Student: The target is ribosome-binding factor A from Candidatus Doudnabacteria, possibly just one domain of it.

Its sequence is: MSKGLGKAPSRRQQQINSYLQKKISEMISTGNFFGINGLVTVSHVETTPDLREAKVWISVFNQDADEVLKILKEEIYHIQGQLFKGATMRIMPKIRFVTDHSGEYSDEIGKIIRSLKDDE

The starting minibinder, 78 residues long, is: SSERARKALEEISKLVEEGNLKKATEKMLKYLKESDSPRLQNLLQAFRWLVKQAEDKPKKREKIIELFGELRKRYENQ

Computed backbone of the complex, before any changes:
Amino acid sequence: MSKGLGKAPSRRQQQINSYLQKKISEMISTGNFFGINGLVTVSHVETTPDLREAKVWISVFNQDADEVLKILKEEIYHIQGQLFKGATMRIMPKIRFVTDHSGEYSDEIGKIIRSLKDDE
Amino acid sequence: SSERARKALEEISKLVEEGNLKKATEKMLKYLKESDSPRLQNLLQAFRWLVKQAEDKPKKREKIIELFGELRKRYENQ
Repeated sequence: MSKGLGKAPSRRQQQINSYLQKKISEMISTGNFFGINGLVTVSHVETTPDLREAKVWISVFNQDADEVLKILKEEIYHIQGQLFKGATMRIMPKIRFVTDHSGEYSDEIGKIIRSLKDDE
Repeated sequence: SSERARKALEEISKLVEEGNLKKATEKMLKYLKESDSPRLQNLLQAFRWLVKQAEDKPKKREKIIELFGELRKRYENQ
């Protein structure tokens, strides 16, 4: 889908993006995912204009990103259920996790977090 | 707002320095839930992860407190 061709996100897309970023960040921070031991942050969320799908961009530190993606994919129905349970909106898109390699914020946090590892 | 975020980060840092990791965690999760700022949310996620490291690896607690300071400084200066 060609996201660069069109439009600023609608008010509903913005509301969903904000909810997803906040709620997913909260879920990750509570440690609800067995096997995720590194730091995982949500860089941004992009919901499609028809509100049916959302791409969730994550950054992963001190763990293999593909390993984290696999865990999140295995837990996707639980994640989807928790998102729906907490929502006040009528529509909840199907989410998909992708890694964010675009780097600059990630580099600053990663450098700090990596220094903890280097002291071993 | 920026002032609210600074106060929240200050409270959390103090609790970590005092060794009250349980209360620091509670504050982090509260402010993460209340924040509409992705930048603050990401910082709070990093803070929560560092607290977990301090619980798991007590020997690294001083370094983890230092890293809290570095993360807070970068957030406040940008």

What does the site look like?

Tutor: One target helix presents Gln21, Lys22, Ser25, Glu26 and Ser29. Nearby are a strand running from Leu39 to Val42 and another helix carrying Glu108, Ile109, Ile112, Ile113 and Leu116. Every structure and binding outcome here is a model's prediction rather than a measurement. Mutations always refer to the binder, and the baseline is the best design so far.

Student: Is L29N with K63M affinity-enhancing, affinity-reducing or neutral?

Tutor: Strongly affinity-reducing, by prediction. Binder Leu29 lies against target Ser29 and Thr30, while binder Lys63 forms a salt bridge with target Asp119. The mutant gives up both a hydrophobic side chain and a charge pair. It has no reliable bound pose, and either loss could be responsible.

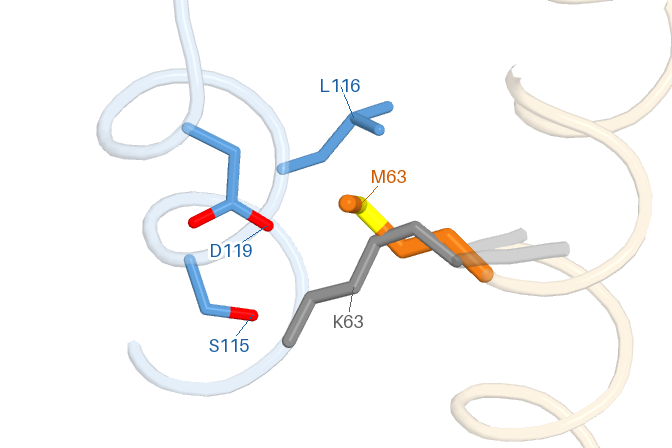
K63M overlaid on the earlier pose near target Ser115, Leu116 and Asp119, with the old side chain gray, the new one orange and target residues blue. Each close-up shows one of several predicted models, with close polar atoms joined by dashes; the text counts only contacts that most of the models share.

Student: Suppose I introduce L32H and K33I. What happens to binding?

Tutor: Predicted binding stays about where it is. Both original side chains rest on target Glu26. In the mutant, binder His32 moves to target Ser25, and binder Ile33 hydrogen-bonds to target Lys22 through backbone. The contacts shift without a clear gain, so the baseline stands.

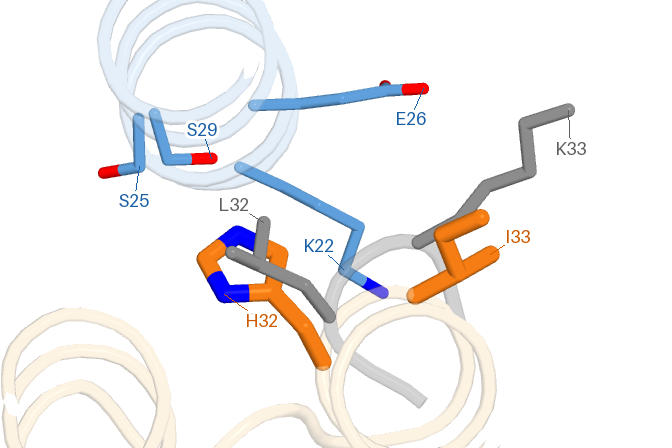
L32H and K33I beside target Lys22, Ser25, Glu26 and Ser29.

Student: Before L32M with K33R goes on an order sheet, does it hurt binding?

Tutor: No, it is predicted to help. Binder Met32 lies against target Ser29, where leucine touched Glu26. Binder Arg33 keeps the lysine's contact with target Glu26 and adds a salt bridge. Flexible methionine and far-reaching arginine plausibly fit this helix better, though their contributions can't be separated. Both enter the baseline.

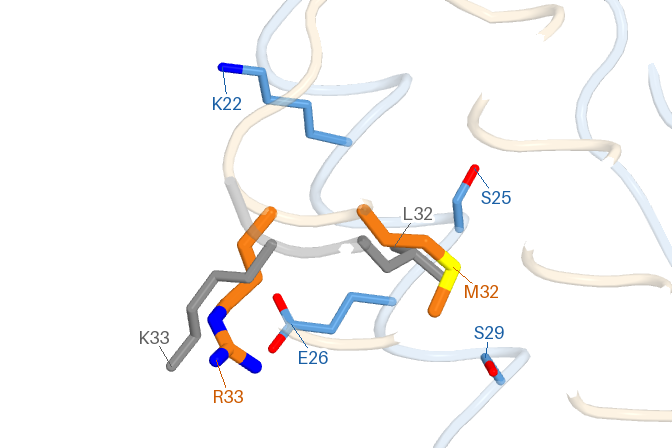
L32M and K33R beside target Lys22, Ser25, Glu26 and Ser29.

Student: How does a mutant with E34Q, Q41I, Q45N and A46L bind compared with that baseline?

Tutor: More tightly, in the model. Binder Ile41 loses glutamine's hydrogen bond to target Gln21 but stays against Lys22, whose long carbon chain can suit a hydrophobic neighbour. Binder Asn45 keeps the bond to target Val40's backbone and trades the one to Ser25's backbone for one to Ser29. Binder Leu46 reaches target Ile109, where alanine only grazed Leu39. Binder position 34 hardly meets the target either way. All four are carried forward and share the credit.

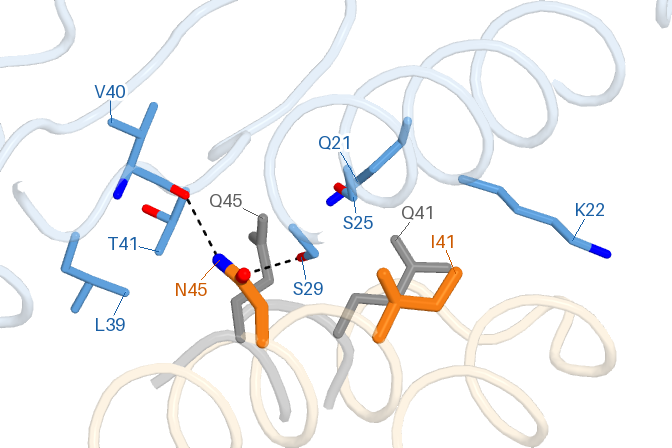
Q45N and Q41I among target Gln21, Lys22, Ser25, Ser29 and Leu39 to Thr41.

Student: With R33Q and I41K, does the binder become less sticky?

Tutor: Yes, far less by prediction, with no dependable pose. Binder Arg33 lay against target Glu26, and binder Ile41 against target Lys22. The pair removes a positive charge beside an acid and adds one beside a lysine, so poorer charge matching is a reasonable guess.

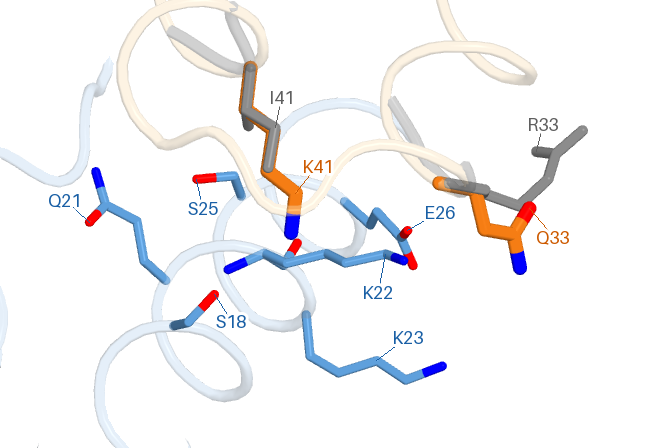
R33Q and I41K overlaid on the earlier pose near target Gln21, Lys22, Ser25 and Glu26.

Student: How would you categorise R33K with N45Q?

Tutor: As affinity-reducing in the model. Binder Lys33 still touches target Glu26 and forms a salt bridge. Binder Gln45 keeps asparagine's partners, target Ser29 and Val40, and adds bonds to Ser25. These contacts don't explain the decline, and extra hydrogen bonds evidently guarantee nothing.

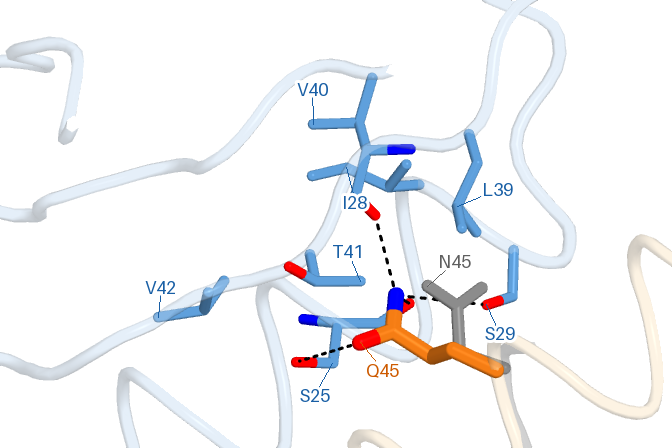
N45Q among target Ser25, Ile28, Ser29 and Leu39 to Val42.

Student: What happens to binding if I introduce R74D?

Tutor: It is expected to stay put. Binder Arg74 forms a salt bridge with target Glu108, whereas aspartate makes no lasting contact. That bridge seems to contribute little, as is common for exposed charge pairs. The baseline keeps arginine.

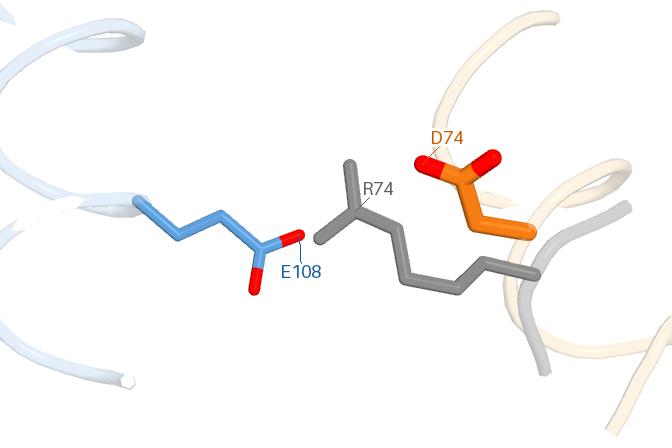
R74D near target Glu108.

Student: Would M32R with K63L hurt binding?

Tutor: Yes, predicted binding suffers badly, and no convincing pose emerges. Binder Met32 covered target Ser25 and Ser29, and binder Lys63 touched target Ser115. Arginine may be awkward in that close packing, or leucine may suit the polar edge poorly. The pair leaves this unresolved.

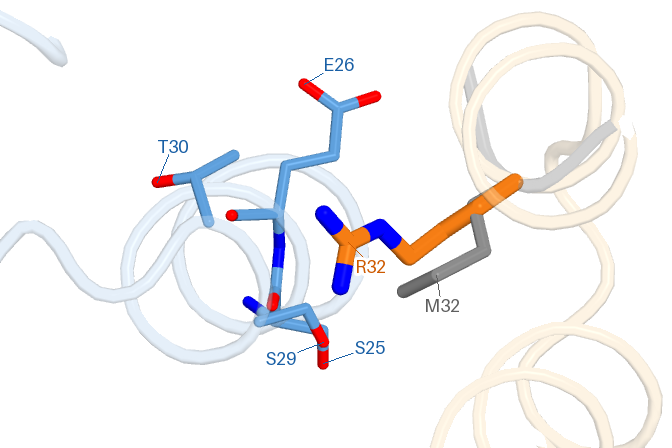
M32R overlaid on the earlier pose near target Ser25, Glu26, Ser29 and Thr30.

Student: Describe how a mutant with Q34E, R48Q, L71M and R74E binds.

Tutor: Much as the baseline does, the model says, so none is kept. Binder Gln48 hydrogen-bonds to target Ser29, which arginine only brushed. Binder Met71 takes over leucine's contact with target Ile112, and binder Glu34 loses a faint contact with target Lys22. Binder Glu74 puts like charge beside target Glu108, again suggesting that the salt bridge there is dispensable.

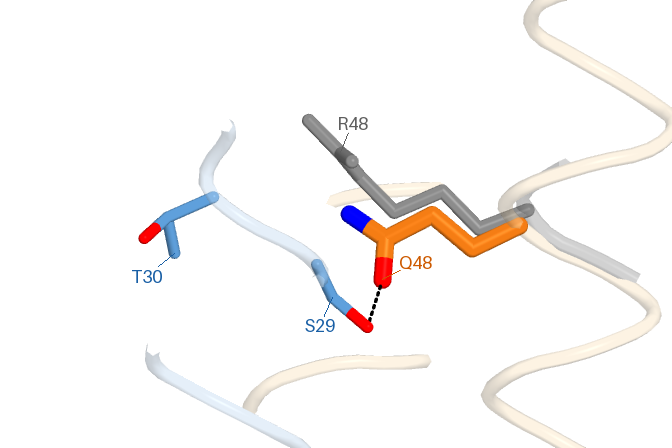
R48Q beside target Ser29 and Thr30.

Student: Does R48E alone make the binder less sticky?

Tutor: Yes, it is predicted to. Both arginine and glutamate only skim target Ser29, so direct contacts say little. Since glutamine was tolerated in the previous combination, negative charge may be the trouble, perhaps because this target helix also carries Glu26.

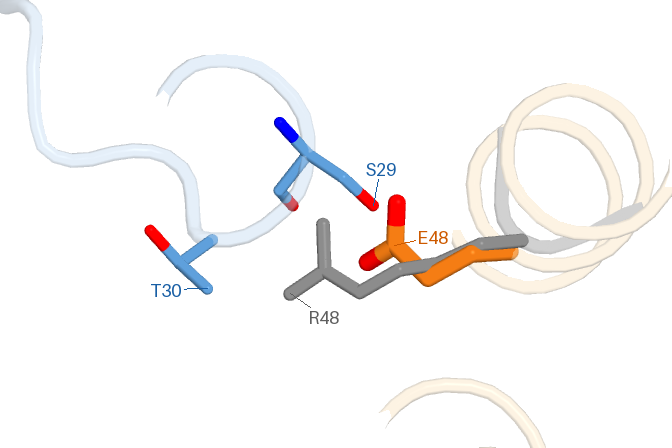
R48E beside target Ser29 and Thr30.

Student: Which category fits R61Q with I64V?

Tutor: Affinity-enhancing, as computed. Binder position 61 has no stable target contact before or after. Binder Val64 settles against target Leu116, which isoleucine only grazed, and binder Arg48 gains a hydrogen bond to target Ser29. The smaller side chain may let the helices sit better, but an indirect effect of R61Q is also possible. Both join the baseline.

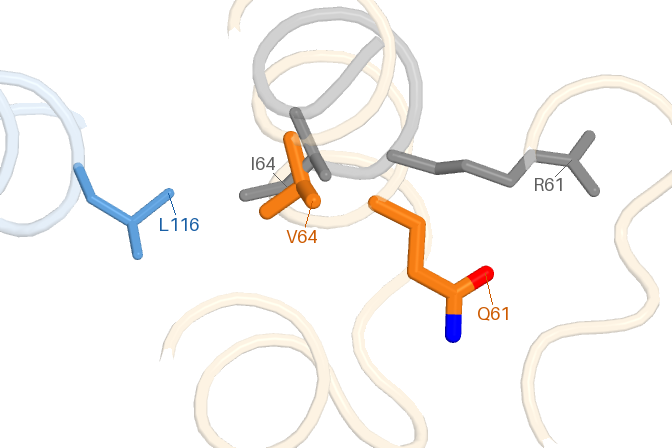
I64V and R61Q, with target Leu116.

Student: Say I introduce I41Y and N45Q. What does binding do?

Tutor: Predicted binding drops sharply. Binder Tyr41 leaves isoleucine's partner, target Lys22, for Ser25, Glu26 and Ser29. Binder Gln45 keeps the bond to target Val40 but loses the one to Ser29. Binder Leu29 and Met32 also lose their packing, suggesting that the larger side chains displace their neighbours.

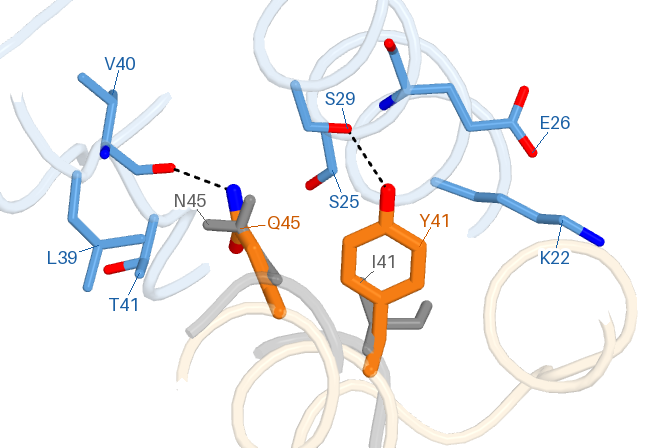
N45Q and I41Y among target Lys22, Ser25, Glu26, Ser29 and Leu39 to Thr41.

Student: Before I order L40F, does it hurt binding?

Tutor: Yes, severely, according to the prediction. Neither leucine nor phenylalanine at binder position 40 holds a target contact. Elsewhere, binder Arg48 loses a bond to target Ser29, and binder Lys60 leaves target Leu116. The ring may disturb the binder's own helix packing, though the contacts can't establish that.

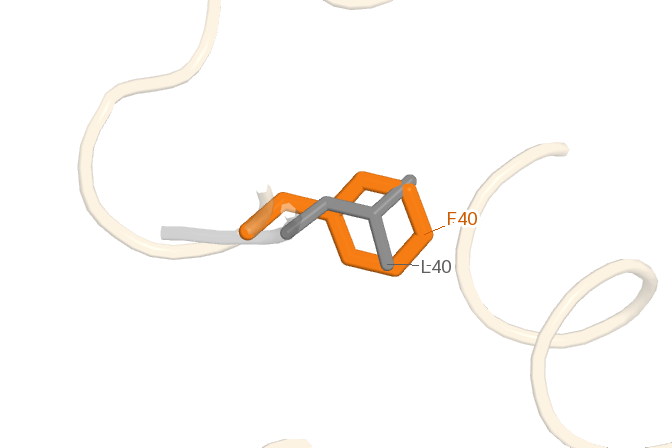
L40F, with no target residue close enough to draw.

Student: How does M32Y with K63F compare with the baseline?

Tutor: It binds far more weakly in the model. Binder Tyr32 touches target Glu26 instead of methionine's Ser25 and Ser29. Binder Phe63 keeps lysine's contact with target Leu116 and adds Ser115. Every hydrophobic replacement for binder Lys63 so far accompanies a large decline, but always with a second mutation, so the blame is uncertain.

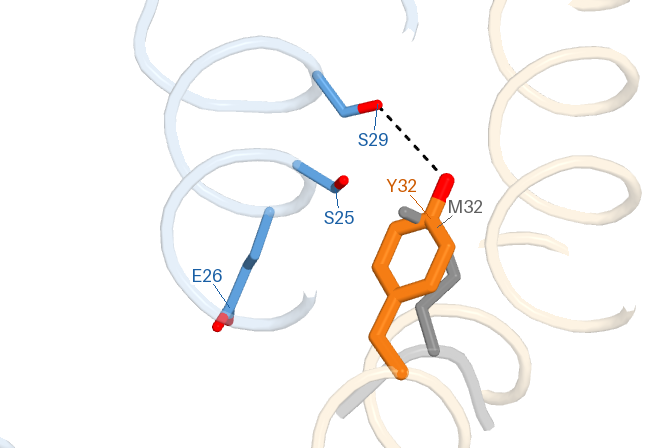
M32Y beside target Ser25, Glu26 and Ser29.

Student: Is the binder less sticky with R33H and R48S?

Tutor: No, about equally sticky by prediction. Binder His33 replaces arginine's salt bridge to target Glu26 with a hydrogen bond, which may compensate. Binder Ser48 loses arginine's bonds to target Ser29, so those appear optional. The baseline is unchanged.

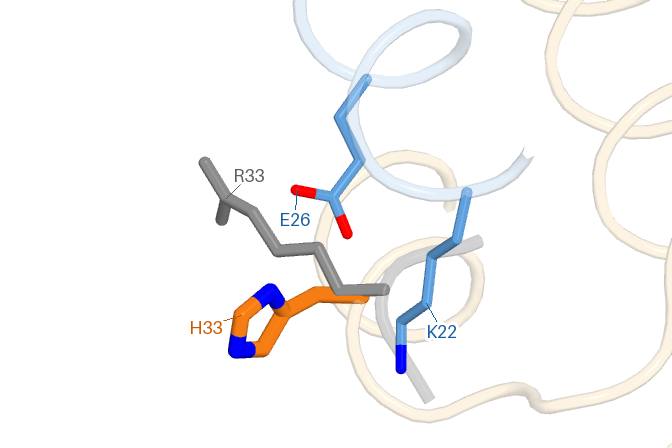
R33H beside target Lys22 and Glu26.

Student: Is T25S enhancing, reducing or neutral?

Tutor: The model finds it affinity-enhancing, and it enters the baseline. Binder position 25 makes no steady target contact as threonine or serine, so the interface offers no explanation. Removing a methyl group might ease packing within the binder.

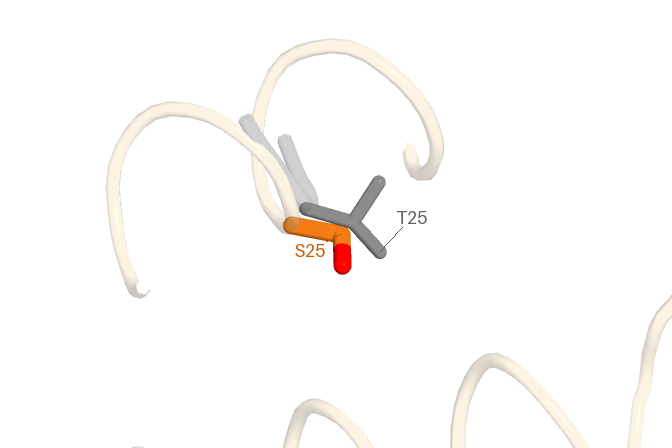
T25S, with no target residue close enough to draw.

Student: What happens to binding when I introduce R33H and N45Y?

Tutor: It is predicted to fall steeply. Binder His33 again swaps the salt bridge to target Glu26 for a hydrogen bond. Binder Tyr45 keeps the bond to target Val40 and spreads over Ile28, Ser29, Leu39 and Thr41, but loses asparagine's bond to Ser29. Binder Met32 also loses contact with that serine. Histidine was tolerated earlier, so tyrosine's bulk is the likelier cause.

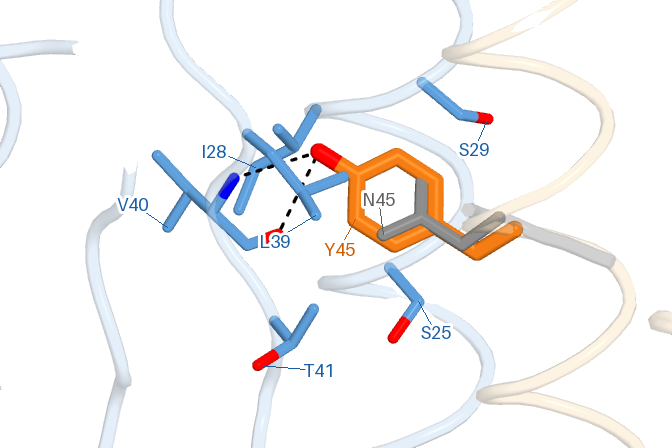
N45Y among target Ser25, Ile28, Ser29 and Leu39 to Thr41.

Student: Would ordering N45Q with L46A cost me binding?

Tutor: Yes, computed binding suffers. Binder Gln45 keeps the bond to target Val40 and leans on Ser25 and Thr41, but drops the bond to Ser29. Binder Ala46 touches target Ile109, where leucine lightly brushed Leu39, Ile109 and Ile112. Every mutant that lengthens binder Asn45 fares worse, which suggests limited room, although none changes it alone.

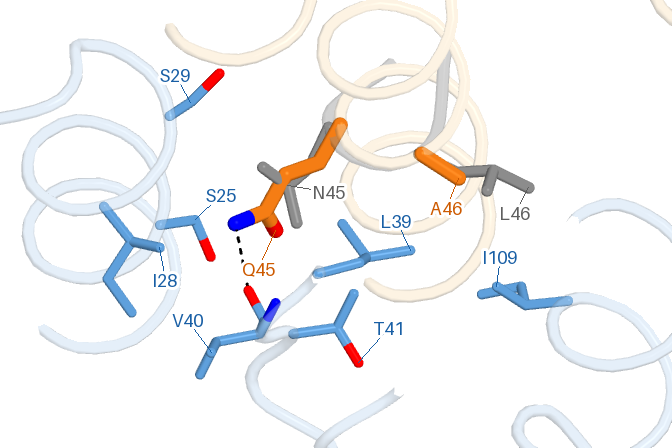
N45Q and L46A among target Ser25, Ile28, Ser29, Leu39 to Thr41 and Ile109.

Student: Which design comes out best overall?

Tutor: The baseline carrying T25S, L32M, K33R, E34Q, Q41I, Q45N, A46L, R61Q and I64V. It is predicted to bind far better than the start, with a confidently modelled interface.

Its sequence is: SSERARKALEEISKLVEEGNLKKASEKMLKYMRQSDSPRLINLLNLFRWLVKQAEDKPKKQEKVIELFGELRKRYENQ

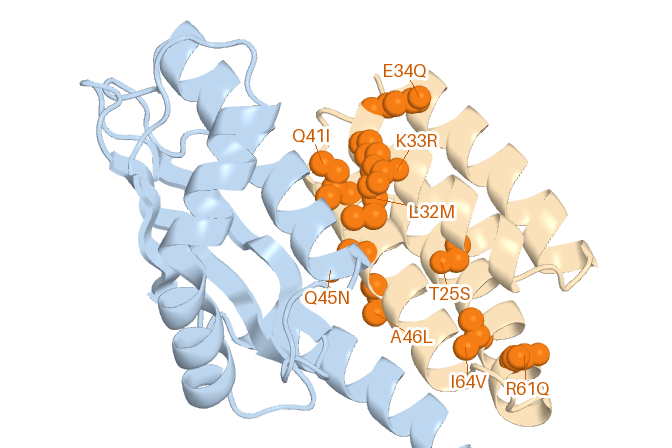
The final complex, with the target pale blue, the binder pale orange and side chains that differ from the start as orange spheres.

Student: So what does this target want from a binder?

Tutor: The predictions favor a close fit along the target helix bearing Ser29. Binder Leu29 meets target Thr30, flexible Met32 covers target Ser25 and Ser29, and hydrophobic Ile41 lies against target Lys22. Binder position 33 does well with arginine facing target Glu26, and histidine is tolerated. At binder position 45, compact asparagine links target Ser29 to the backbone of Val40.

On the target's other helix, the modelled interface is largely hydrophobic. Binder Leu50, Leu67 and Leu71 meet target Ile112, while binder Trp49 spans target Gly38, Leu39 and Ile113. Of these, only Leu71 is varied, so their importance is inferred from the structure. The favored design also has leucine at binder position 46, valine at 64 and, away from the interface, serine at 25.

The predictions argue against negative charge at binder position 48 and phenylalanine at 40. Less certainly, because the mutations come in pairs, they disfavor asparagine at 29, arginine or tyrosine at 32, lysine or tyrosine at 41, longer side chains at 45 and hydrophobic replacements for Lys63. Charge at binder position 74 seems to matter little. Overall, they favor side chains that fit the available space over ones that simply touch more of the target.